The target was a helicase ATP-binding domain-containing protein from Clytia hemisphaerica.

Target sequence: RMEKFEESVRFACRHFEIEHFHDEQIECIRQFFAGKNVFCSVPTGFGKSLIYQSLPLIHDFMYESVPDKPVYSTILIISPLKALMADQMNTLQKQGFNAKILNCHTKLDDIITDEGGVAVSHLFCSPEVLDIPVWRNALSSQTFKENVIGVAIDEAHCIVEWGLDQNSQSNRNAFRKW

Starting antibody Fv, with heavy (HC) and light (LC) chains each numbered sequentially: VH: QVQLVQSGAEVKKPGSSVKVSCKASGGIYFYRAVSWVRQAPGQGLEWMGWIRPFGSETNYAQKFQGRVIITADESSNTAYMELNSLKSEDTAVYYCAKRPDRYQKDSRYPYVHALLIWGQGTMVTVSS VL: DIVLTQTPLSLPVSLGDQASISCRSSQSYVDSKGYSYLHWYLQKPGQSPKLLIYKVSNRFSGVPDRFSGSGSGTDFTLKISRVEAEDLGVYFCSQLTSYAIYTFGAGTKLELK

This is the structural model for those sequences.
């Protein structure tokens, strides 16, 4: 609902300690929750990452009363730079989020709960991790499909795709252009 | 670890009101709905309603509409349930309960749509 | 409003017996994915309710496998294959709807004969 969306944005502002999202950020977030794939071109400054970093919080607020939505949602964030991912993960952790980088050392038990949920809100990975069989299989699983609300591809611009179905194939194809 | 700590037992006369508090501790944010559920001695559980602290949205069970007022104070991480025009049949243990908030430091939370976190209960006795 | 009717209200058993508790909903509620949010709780004397079974048949973490849930539509059952002393208490079924309304059954007291 639009009323609940606006409330959720205000809640996110409080959580991230900002007065406002920029109009461009709000439009990207709104389009995402309308079920669209969103191309977010933010030419300079900060604010691109806030679009996708805010999505689990906004989702969980808006859909708290909707049982067929995940209790705790997850955004998958694909980034080519390990140092950037680590900085963003650390910042999110200071803000109270369970954020993790997915790599060959990550155990599936650190990510999936006993009740079939995804324990993290923000899951970062580099493109090559998508080719690791254990993670390809996990990302195709019902557990990830039900709990991962979208995929953010963070490059010179940001693409945020709704849902996870076909994301592993689509995302690998997109990354081949890079 | 998130805990819900309720105010102490109360003895009330018919026709009066009671206000029970429920303070969340060990968590970062107090934003997900807090439900109130009561249980008369030897009886079952009755859901009374919930409040979402951010924005103060409420939903009341039909049976209690007009007699119950649920409020929240985000600054103190506390929810309140006030029940007016008490009768002897309102004698019960009153619980607050909620789903875990995701944004808890360093915790893996059970991922179910159920009331998992319960307060210890507050006995309210209504007698003349 | 949805009403949950539990039977029996009291279930006397001997230790080692099988126990079966029924929960009937006045209306079928199933979400868009086909899930029913019908849960079972156990409340021991002096304690708050604890979750046993969620979404009809899924055991919550730490719940022994002697507990099982089943059912669909409006009829749901909790079974205990071999009752132990720690299983004594009051069992409640609960249903959650899309309007975030929780409904509880009246409870079934599992007690020794």
């Amino acid at each position: 609902r639009m009323e609940k969306f606006e409330e959720s944005v205000r809640f996110a502002c409080r959580h991230f300690e900002i007065e406002h999202f920029h109009d461009e950020q709000i439009e990207c977030i709104r389009q995402f929750f309308a079920g669209k794939n969103v191309f977010c071109s933010v030419p300079t400054g900060f604010g691109k990452s806030l679009i996708y970093q805010s999505l689990p919080l906004i989702h969980d607020f808006m859909y708290e009363s909707v049982p067929d939505k995940p209790v705790y949602s997850t955004i998958l964030i694909i980034s080519p730079l390990k140092a950037l991912m680590a900085d963003q993960m650390n910042t999110l952790q200071k803000q109270g989020f369970n954020a993790k980088i997915l790599n060959c050392h990550t155990k599936l038990d650190d990510i999936i709960t006993d009740e079939g949920g995804v324990a993290v809100s923000h899951l970062f990975c580099s493109p090559e991790v998508l080719d690791i069989p254990v993670w390809r299989n996990a990302l195709s699983s019902q557990t990830f499909k039900e709990n991962v609300i979208g995929v953010a591809i963070d490059e010179a611009h940001c693409i945020v795709e709704w849902g996870l179905d076909q994301n592993s194939q689509s995302n690998r194809n997109a990354f081949r252009k890079w | 670890q998130v805990q819900l700590v309720q105010s102490g037992a109360e003895v009330k006369k018919p026709g009066s009101s009671v206000k029970v508090s429920c303070k969340a501790s060990g968590g970062i944010y107090f934003y997900r709905a807090v439900s109130w559920v009561r249980q008369a001695p030897g009886q079952g559980l009755e859901w009374m309603g919930w409040i979402r602290p951010f924005g103060s949205e409420t939903n009341y069970a039909q049976k209690f509409q007009g007699r119950v007022i649920i409020t929240a104070d985000e600054s103190s991480n506390t929810a309140y349930m006030e029940l007016n025009s008490l009768k002897s049949e309102d004698t019960a243990v009153y619980y607050c309960a909620k789903r875990p908030d995701r944004y808890q430091k360093d915790s893996r939370y059970p991922y179910v749509h159920a009331l998992l976190i319960w307060g210890q209960g507050t006995m309210v006795t209504v007698s003349s | 409003d949805i009403v949950l009717t539990q039977t029996p209200l009291s279930l006397p058993v001997s230790l080692g017996d099988q126990a079966s508790i029924s929960c009937r909903s006045s209306q079928s509620y199933v979400d868009s994915k086909g899930y029913s949010y019908l849960h079972w709780y156990l409340q021991k004397p002096g304690q708050s309710p604890k979750l046993l079974i969620y979404k009809v048949s899924n055991r919550f973490s730490g719940v022994p496998d002697r507990f099982s849930g089943s059912g669909s539509g409006t009829d749901f059952t909790l079974k205990i294959s071999r009752v132990e002393a720690e299983d004594l208490g009051v069992y409640f079924c609960s249903q959650l709807t899309s309007y975030a309304i929780y409904t509880f059954g009246a409870g079934t007291k599992l007690e020794l004969k």

No experimental measurements were used; all structures and binding effects are computational predictions.

The first design combined HC R108→Y in CDR-H3 with LC K33→Y in CDR-L1. HC R108 had grazed target D109 and T113, and LC K33 had hydrogen-bonded to the backbone of target D68. Binding was evaluated for the pair, which was predicted to hurt it. HC Y108 found no stable partner. LC Y33 lay against target K69, but the hydrogen bond from neighboring LC S32 to target D68 disappeared, suggesting a loosened loop. The starting antibody remained the template.

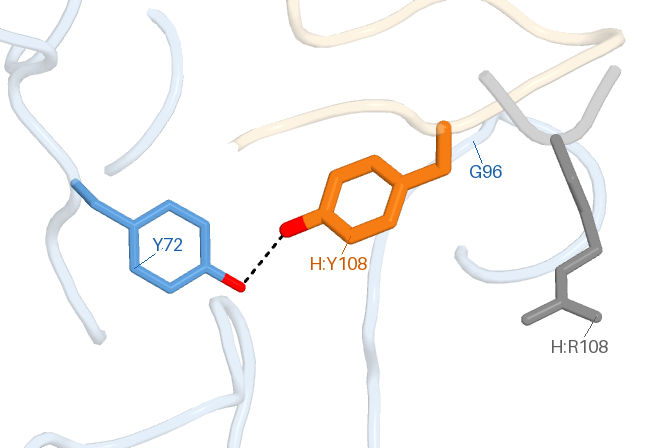
HC R108→Y with target Y72 and G96, the old side chain shown in gray, the new in orange and target residues in blue. Dashes in these pictures mark polar contacts in a single prediction; the discussion ignores those that don't recur across predictions.

The second design paired LC K33→Y with HC Y29→I, replacing a CDR-H1 ring that rested on target H15. If tested, it would be expected to come out behind the template. Neither new side chain held a contact, and the binder shifted. Both designs containing LC Y33 had now fallen short, hinting that the lysine's hydrogen bond mattered, although neither isolated it.

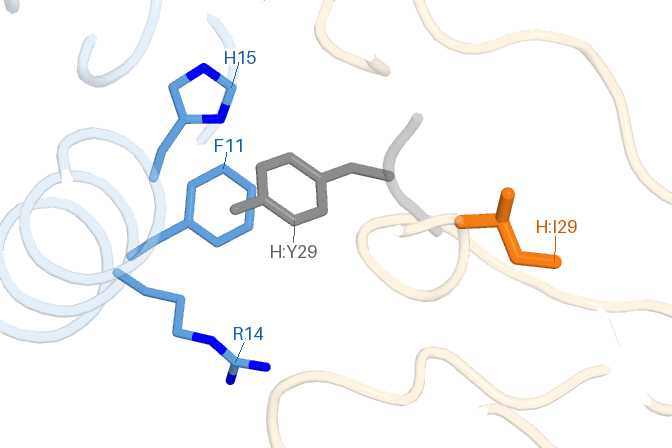
HC Y29→I with target F11, R14 and H15.

Next came HC Y31→R and HC R108→E. The CDR-H1 tyrosine had packed against target F11, while the arginine had only skimmed the surface. Making these substitutions sent predicted binding sharply down. No reliable pose emerged, so contacts could not explain the result. A charged side chain may have been a poor partner for the phenylalanine ring.

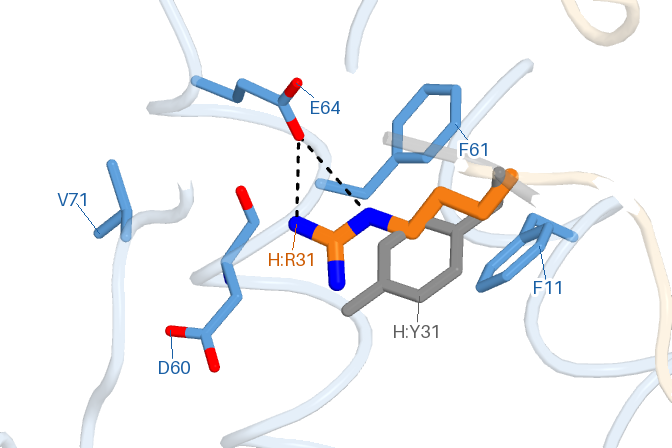
HC Y31→R with target F11, D60, F61, E64 and V71.

HC Y31→L and HC Y111→M replaced the rings touching target F11 and Y72, respectively. This variant roughly kept its predicted affinity. HC L31 made no lasting contact, whereas the flexible HC M111 in CDR-H3 reached target Y72, T113 and E115. A loss at one site may have offset a gain at the other. The template was unchanged.

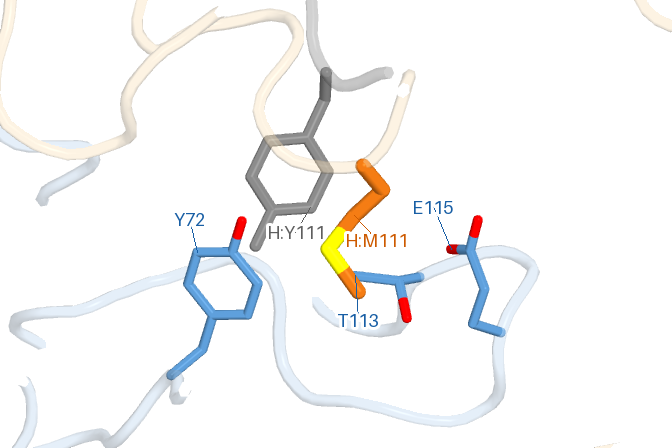
HC Y111→M with target Y72, T113 and E115.

In CDR-L3, LC S98→E was combined with LC Y99→G. The serine had brushed target S65 and P67, and the tyrosine had no steady partner. Modeling suggested that, upon these substitutions, the binder gained affinity. LC E98 remained peripheral, but LC G99 and LC A100 both formed backbone-to-backbone hydrogen bonds with target S65. Glycine's small size and flexibility plausibly let the two main chains meet. This design became the template.

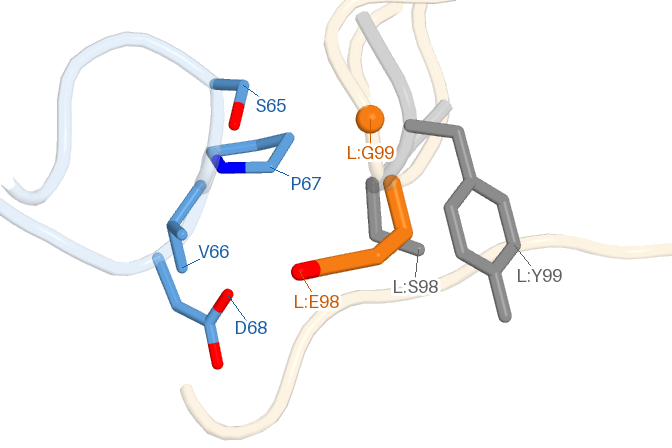
LC S98→E and LC Y99→G with target S65, V66, P67 and D68.

HC Y103→N in CDR-H3 accompanied the framework substitution LC Y54→F. HC Y103 had packed against target L57, F97 and S121 and hydrogen-bonded to target D60 and the P56 backbone; LC Y54 had touched target E115. Evaluation indicated that the pair greatly hurt predicted binding. HC N103 reached only target G96, LC F54 lost contact, and the pose moved. Asparagine was probably too short and polar to cover the hydrophobic patch, though the missing LC hydroxyl may also have counted.

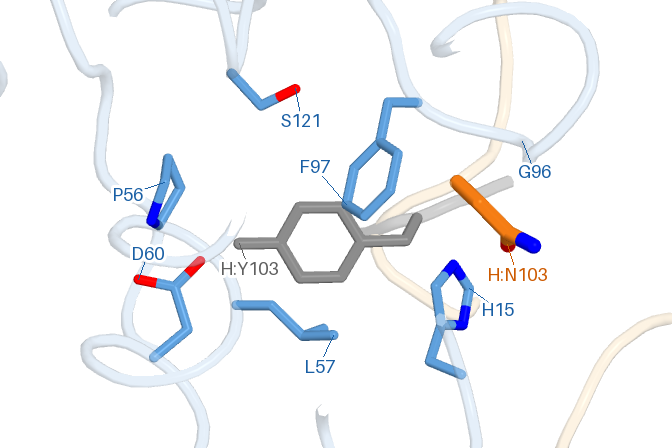
HC Y103→N with target P56, L57, D60, G96, F97 and S121.

The following design carried HC G55→K and LC A100→N. The CDR-H2 glycine had lain at the edge of target E7, and the alanine had both packed and hydrogen-bonded with target S65. In a test, this design would be expected to finish far behind the template. HC K55 formed no salt bridge with target E7, LC N100 let go of target S65, and the binder shifted. Either substitution could have disturbed a closely fitted loop.

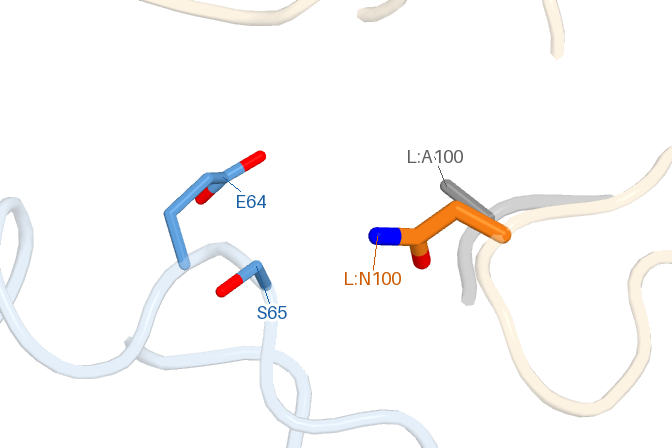
LC A100→N with target E64 and S65.

LC A100→L changed the same neighbor of target S65, this time alongside HC K105→N at a CDR-H3 position with no regular contact. With both substitutions made, computed binding went up. HC N105 remained unengaged, while LC L100 packed against target E64 and S65, though without alanine's backbone hydrogen bond. The contrast with asparagine suggested that this site favored nonpolar bulk. Both substitutions entered the template.

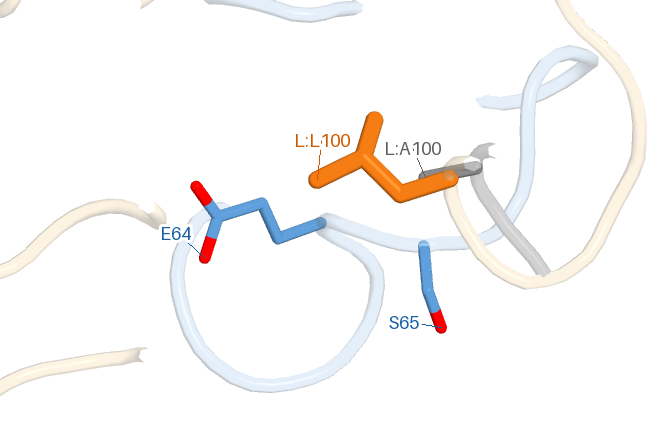
LC A100→L with target E64 and S65.

HC F30→D in CDR-H1 was then joined with HC R99→Y in CDR-H3. The phenylalanine had no consistent partner; the arginine had touched target V71 and hydrogen-bonded to the target E64 backbone. The variant gained predicted affinity. HC D30 met target F11 and formed a salt bridge with target R14, and HC Y99 packed against target V71 and Y72. Charge pairing and broader ring packing could each have contributed, and both substitutions were carried forward.

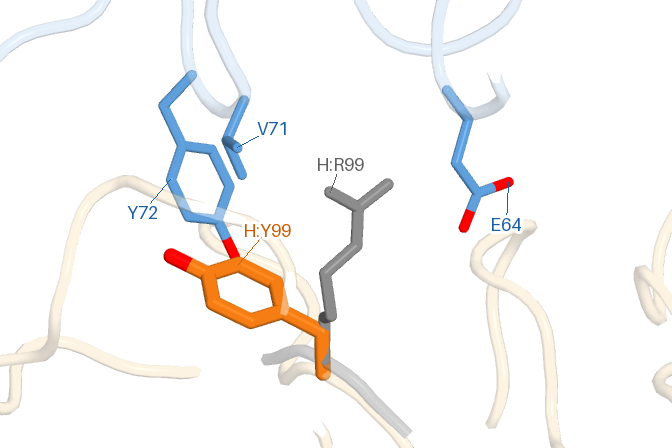
HC R99→Y with target E64, V71 and Y72.

Within CDR-H3, HC R102→Y was paired with HC Y111→R. The arginine had made a backbone hydrogen bond to target Y72, and the tyrosine had contacted target Y72, T113, G117 and V118. According to the modeling, the binder gained affinity. HC Y102 kept the backbone bond and spread across target L57, D60, Y72 and F97, while HC R111 retained only target Y72 and T113. Nearby, HC Y31 and HC R32 gained hydrogen bonds to the target D60 backbone and Y72, respectively, although the HC D30 salt bridge was lost. Aromatic coverage of the hydrophobic patch seemed the likeliest benefit. This design became the template.

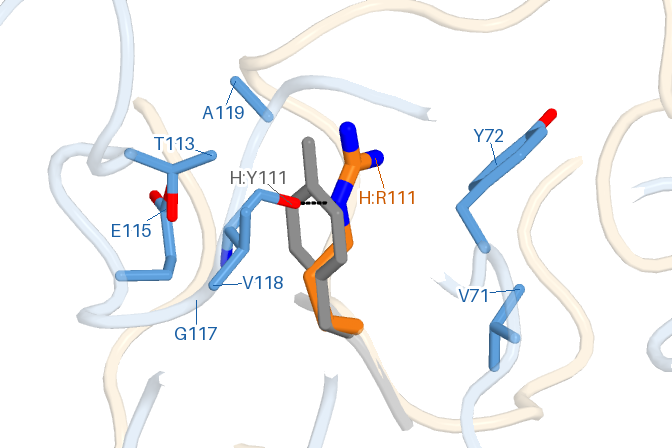
HC Y111→R with target Y72, T113, E115, G117 and V118.

HC N105→K restored a starting residue and was combined with LC Y35→K in CDR-L1. The asparagine had by now settled against target Y72, and the tyrosine had packed and hydrogen-bonded with target E146. When binding was evaluated, the pair was predicted to weaken it. Neither lysine held a contact, and LC K33 lost its bond to target D68. An opposite charge apparently could not replace a well-placed ring and hydroxyl beside the glutamate.

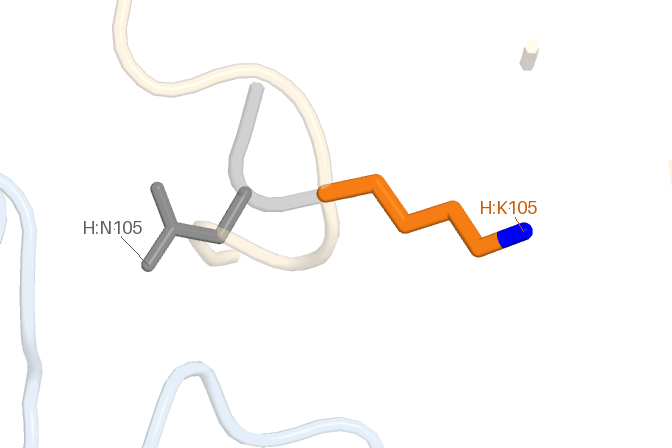
HC N105→K, with no target residue close enough to be drawn.

HC Y99→R and LC L100→A both returned to starting residues, replacing side chains that touched target V71 and target E64 and S65, respectively. Were it tested, this design would be expected to trail the template by a wide margin. HC R99 formed a salt bridge with target E64, and LC A100 regained its backbone bond to target S65. However, HC R32 lost target Y72, and HC Y31 lost its bond to target D60. The larger nonpolar surfaces had probably supported neighboring contacts worth more than the recovered polar ones.

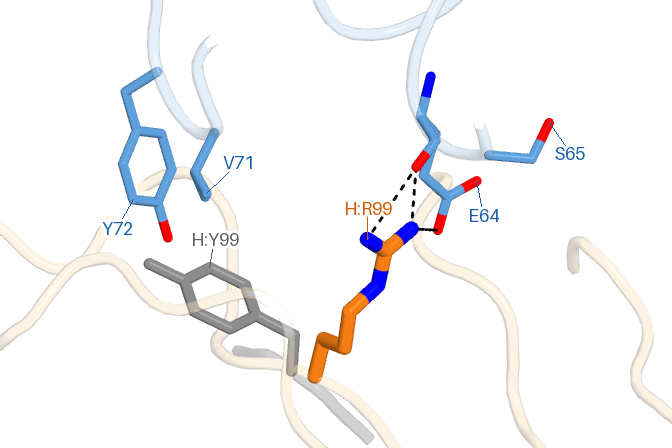
HC Y99→R with target E64, S65, V71 and Y72.

Another design combined HC G55→H, beside target E7, with LC S32→F, replacing a hydrogen-bond partner of target D68. Introducing the pair drove predicted binding steeply down. HC H55 packed against target E7 and F61, and LC F32 against target D68, but phenylalanine could not supply serine's hydrogen bond. Since lysine at HC 55 had also accompanied a large predicted loss, that loop may have needed glycine's backbone freedom.

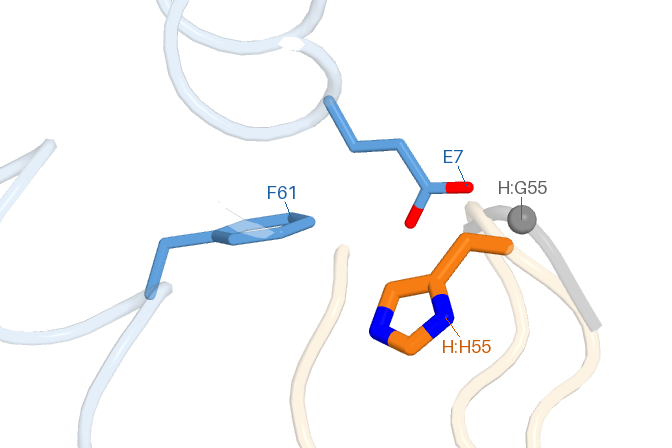
HC G55→H with target E7 and F61.

HC F54→D in CDR-H2 was made together with LC E98→L. The phenylalanine had nestled among target R10, F11, R14 and F61, whereas the glutamate had only grazed target S65, V66 and P67. The variant lost predicted affinity. LC L98 packed against target V66, but HC D54 held no contact despite the nearby arginines. Their hydrocarbon stems and the two target rings apparently suited an aromatic partner better than an acid.

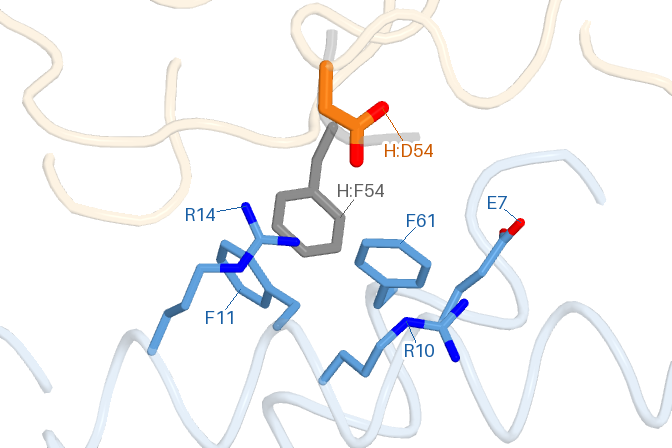
HC F54→D with target R10, F11, R14 and F61.

HC Y31→V came with HC R111→G. In this template, the tyrosine spanned target F11, D60, F61 and E64, and the arginine lay against target Y72 and T113. Modeling suggested that the binder lost affinity upon these substitutions. HC V31 retained only target F11 and F61, and HC G111 merely skirted target P70 and V71. With HC R32 and HC D101 also releasing target Y72, the smaller residues seemed to leave the site underfilled.

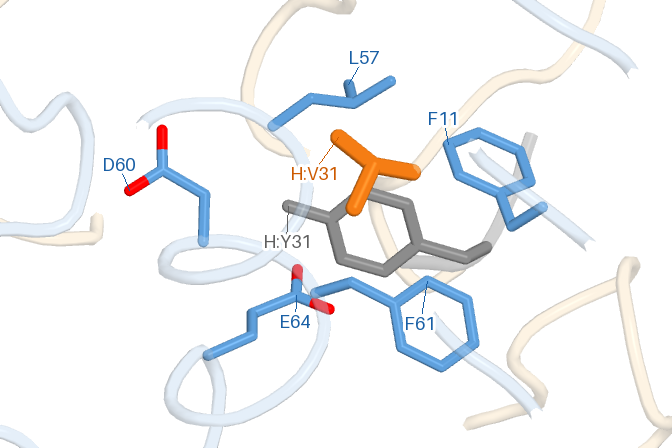
HC Y31→V with target F11, D60, F61 and E64.

The same tyrosine was replaced in HC Y31→T, alongside LC L96→Y at a CDR-L3 contact with target P67. Binding was computed for this pair and found to suffer. LC Y96 still touched the proline, but HC T31 reached only target F11 and lacked the bond to the D60 backbone. Tyrosine's reach probably mattered more here than in the starting antibody, where it had touched only target F11 and a design containing leucine had been tolerated.

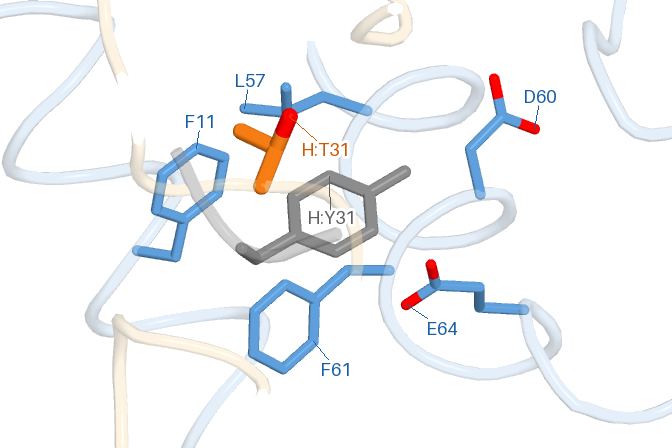
HC Y31→T with target F11, D60, F61 and E64.

HC Y99→T replaced the ring against target V71, while LC S61→D altered a CDR-L2 residue without a steady contact. If tested, the design would be expected to rank below the template. Neither new residue engaged the target, and the bonds from HC Y31 to target D60 and HC D101 to target Y72 disappeared. As with arginine at HC 99, removing the ring appeared to unsettle its neighbors.

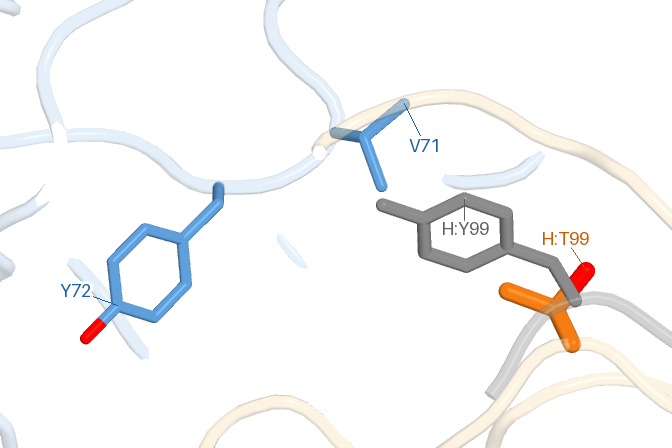
HC Y99→T with target V71 and Y72.

The best design was therefore the template established with HC R102→Y and HC Y111→R. It also carried HC F30→D, R99→Y and K105→N, and LC S98→E, Y99→G and A100→L. Its interface was modeled with confidence, and its predicted binding was far better than that of the starting antibody.

Final sequence: VH: QVQLVQSGAEVKKPGSSVKVSCKASGGIYDYRAVSWVRQAPGQGLEWMGWIRPFGSETNYAQKFQGRVIITADESSNTAYMELNSLKSEDTAVYYCAKYPDYYQNDSRYPRVHALLIWGQGTMVTVSS VL: DIVLTQTPLSLPVSLGDQASISCRSSQSYVDSKGYSYLHWYLQKPGQSPKLLIYKVSNRFSGVPDRFSGSGSGTDFTLKISRVEAEDLGVYFCSQLTEGLIYTFGAGTKLELK

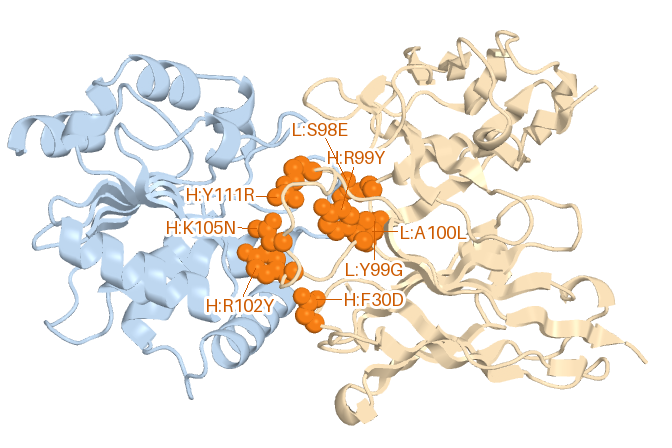
The whole final complex, with the target in pale blue, the binder in pale orange and side chains that differ from the start as orange spheres.

Because substitutions came in pairs, the preferences of individual positions remained inferences. The predictions favored aromatic side chains on the target's hydrophobic surfaces: HC Y31 and F54 against target F11 and F61, HC Y99 against target V71, and a CDR-H3 tyrosine, finally HC Y102, over target L57 and F97. Target Y72 drew backbone hydrogen bonds from CDR-H3, along with packing from HC R32 and a long side chain at HC 111.

Along the target loop from E64 to D68, the models favored glycine at LC 99, leucine at LC 100, and hydrogen-bond donors at LC 32 and 33, with LC Y35 serving target E146. Salt bridges from HC R52, E57 and E74 to target E64, K4 and R14, respectively, were present in both the starting and final models but were never varied. The predictions argued against shrinking well-packed rings, replacing the glycine at HC 55, and trading a fitted aromatic residue for a charge merely because an opposite charge lay nearby.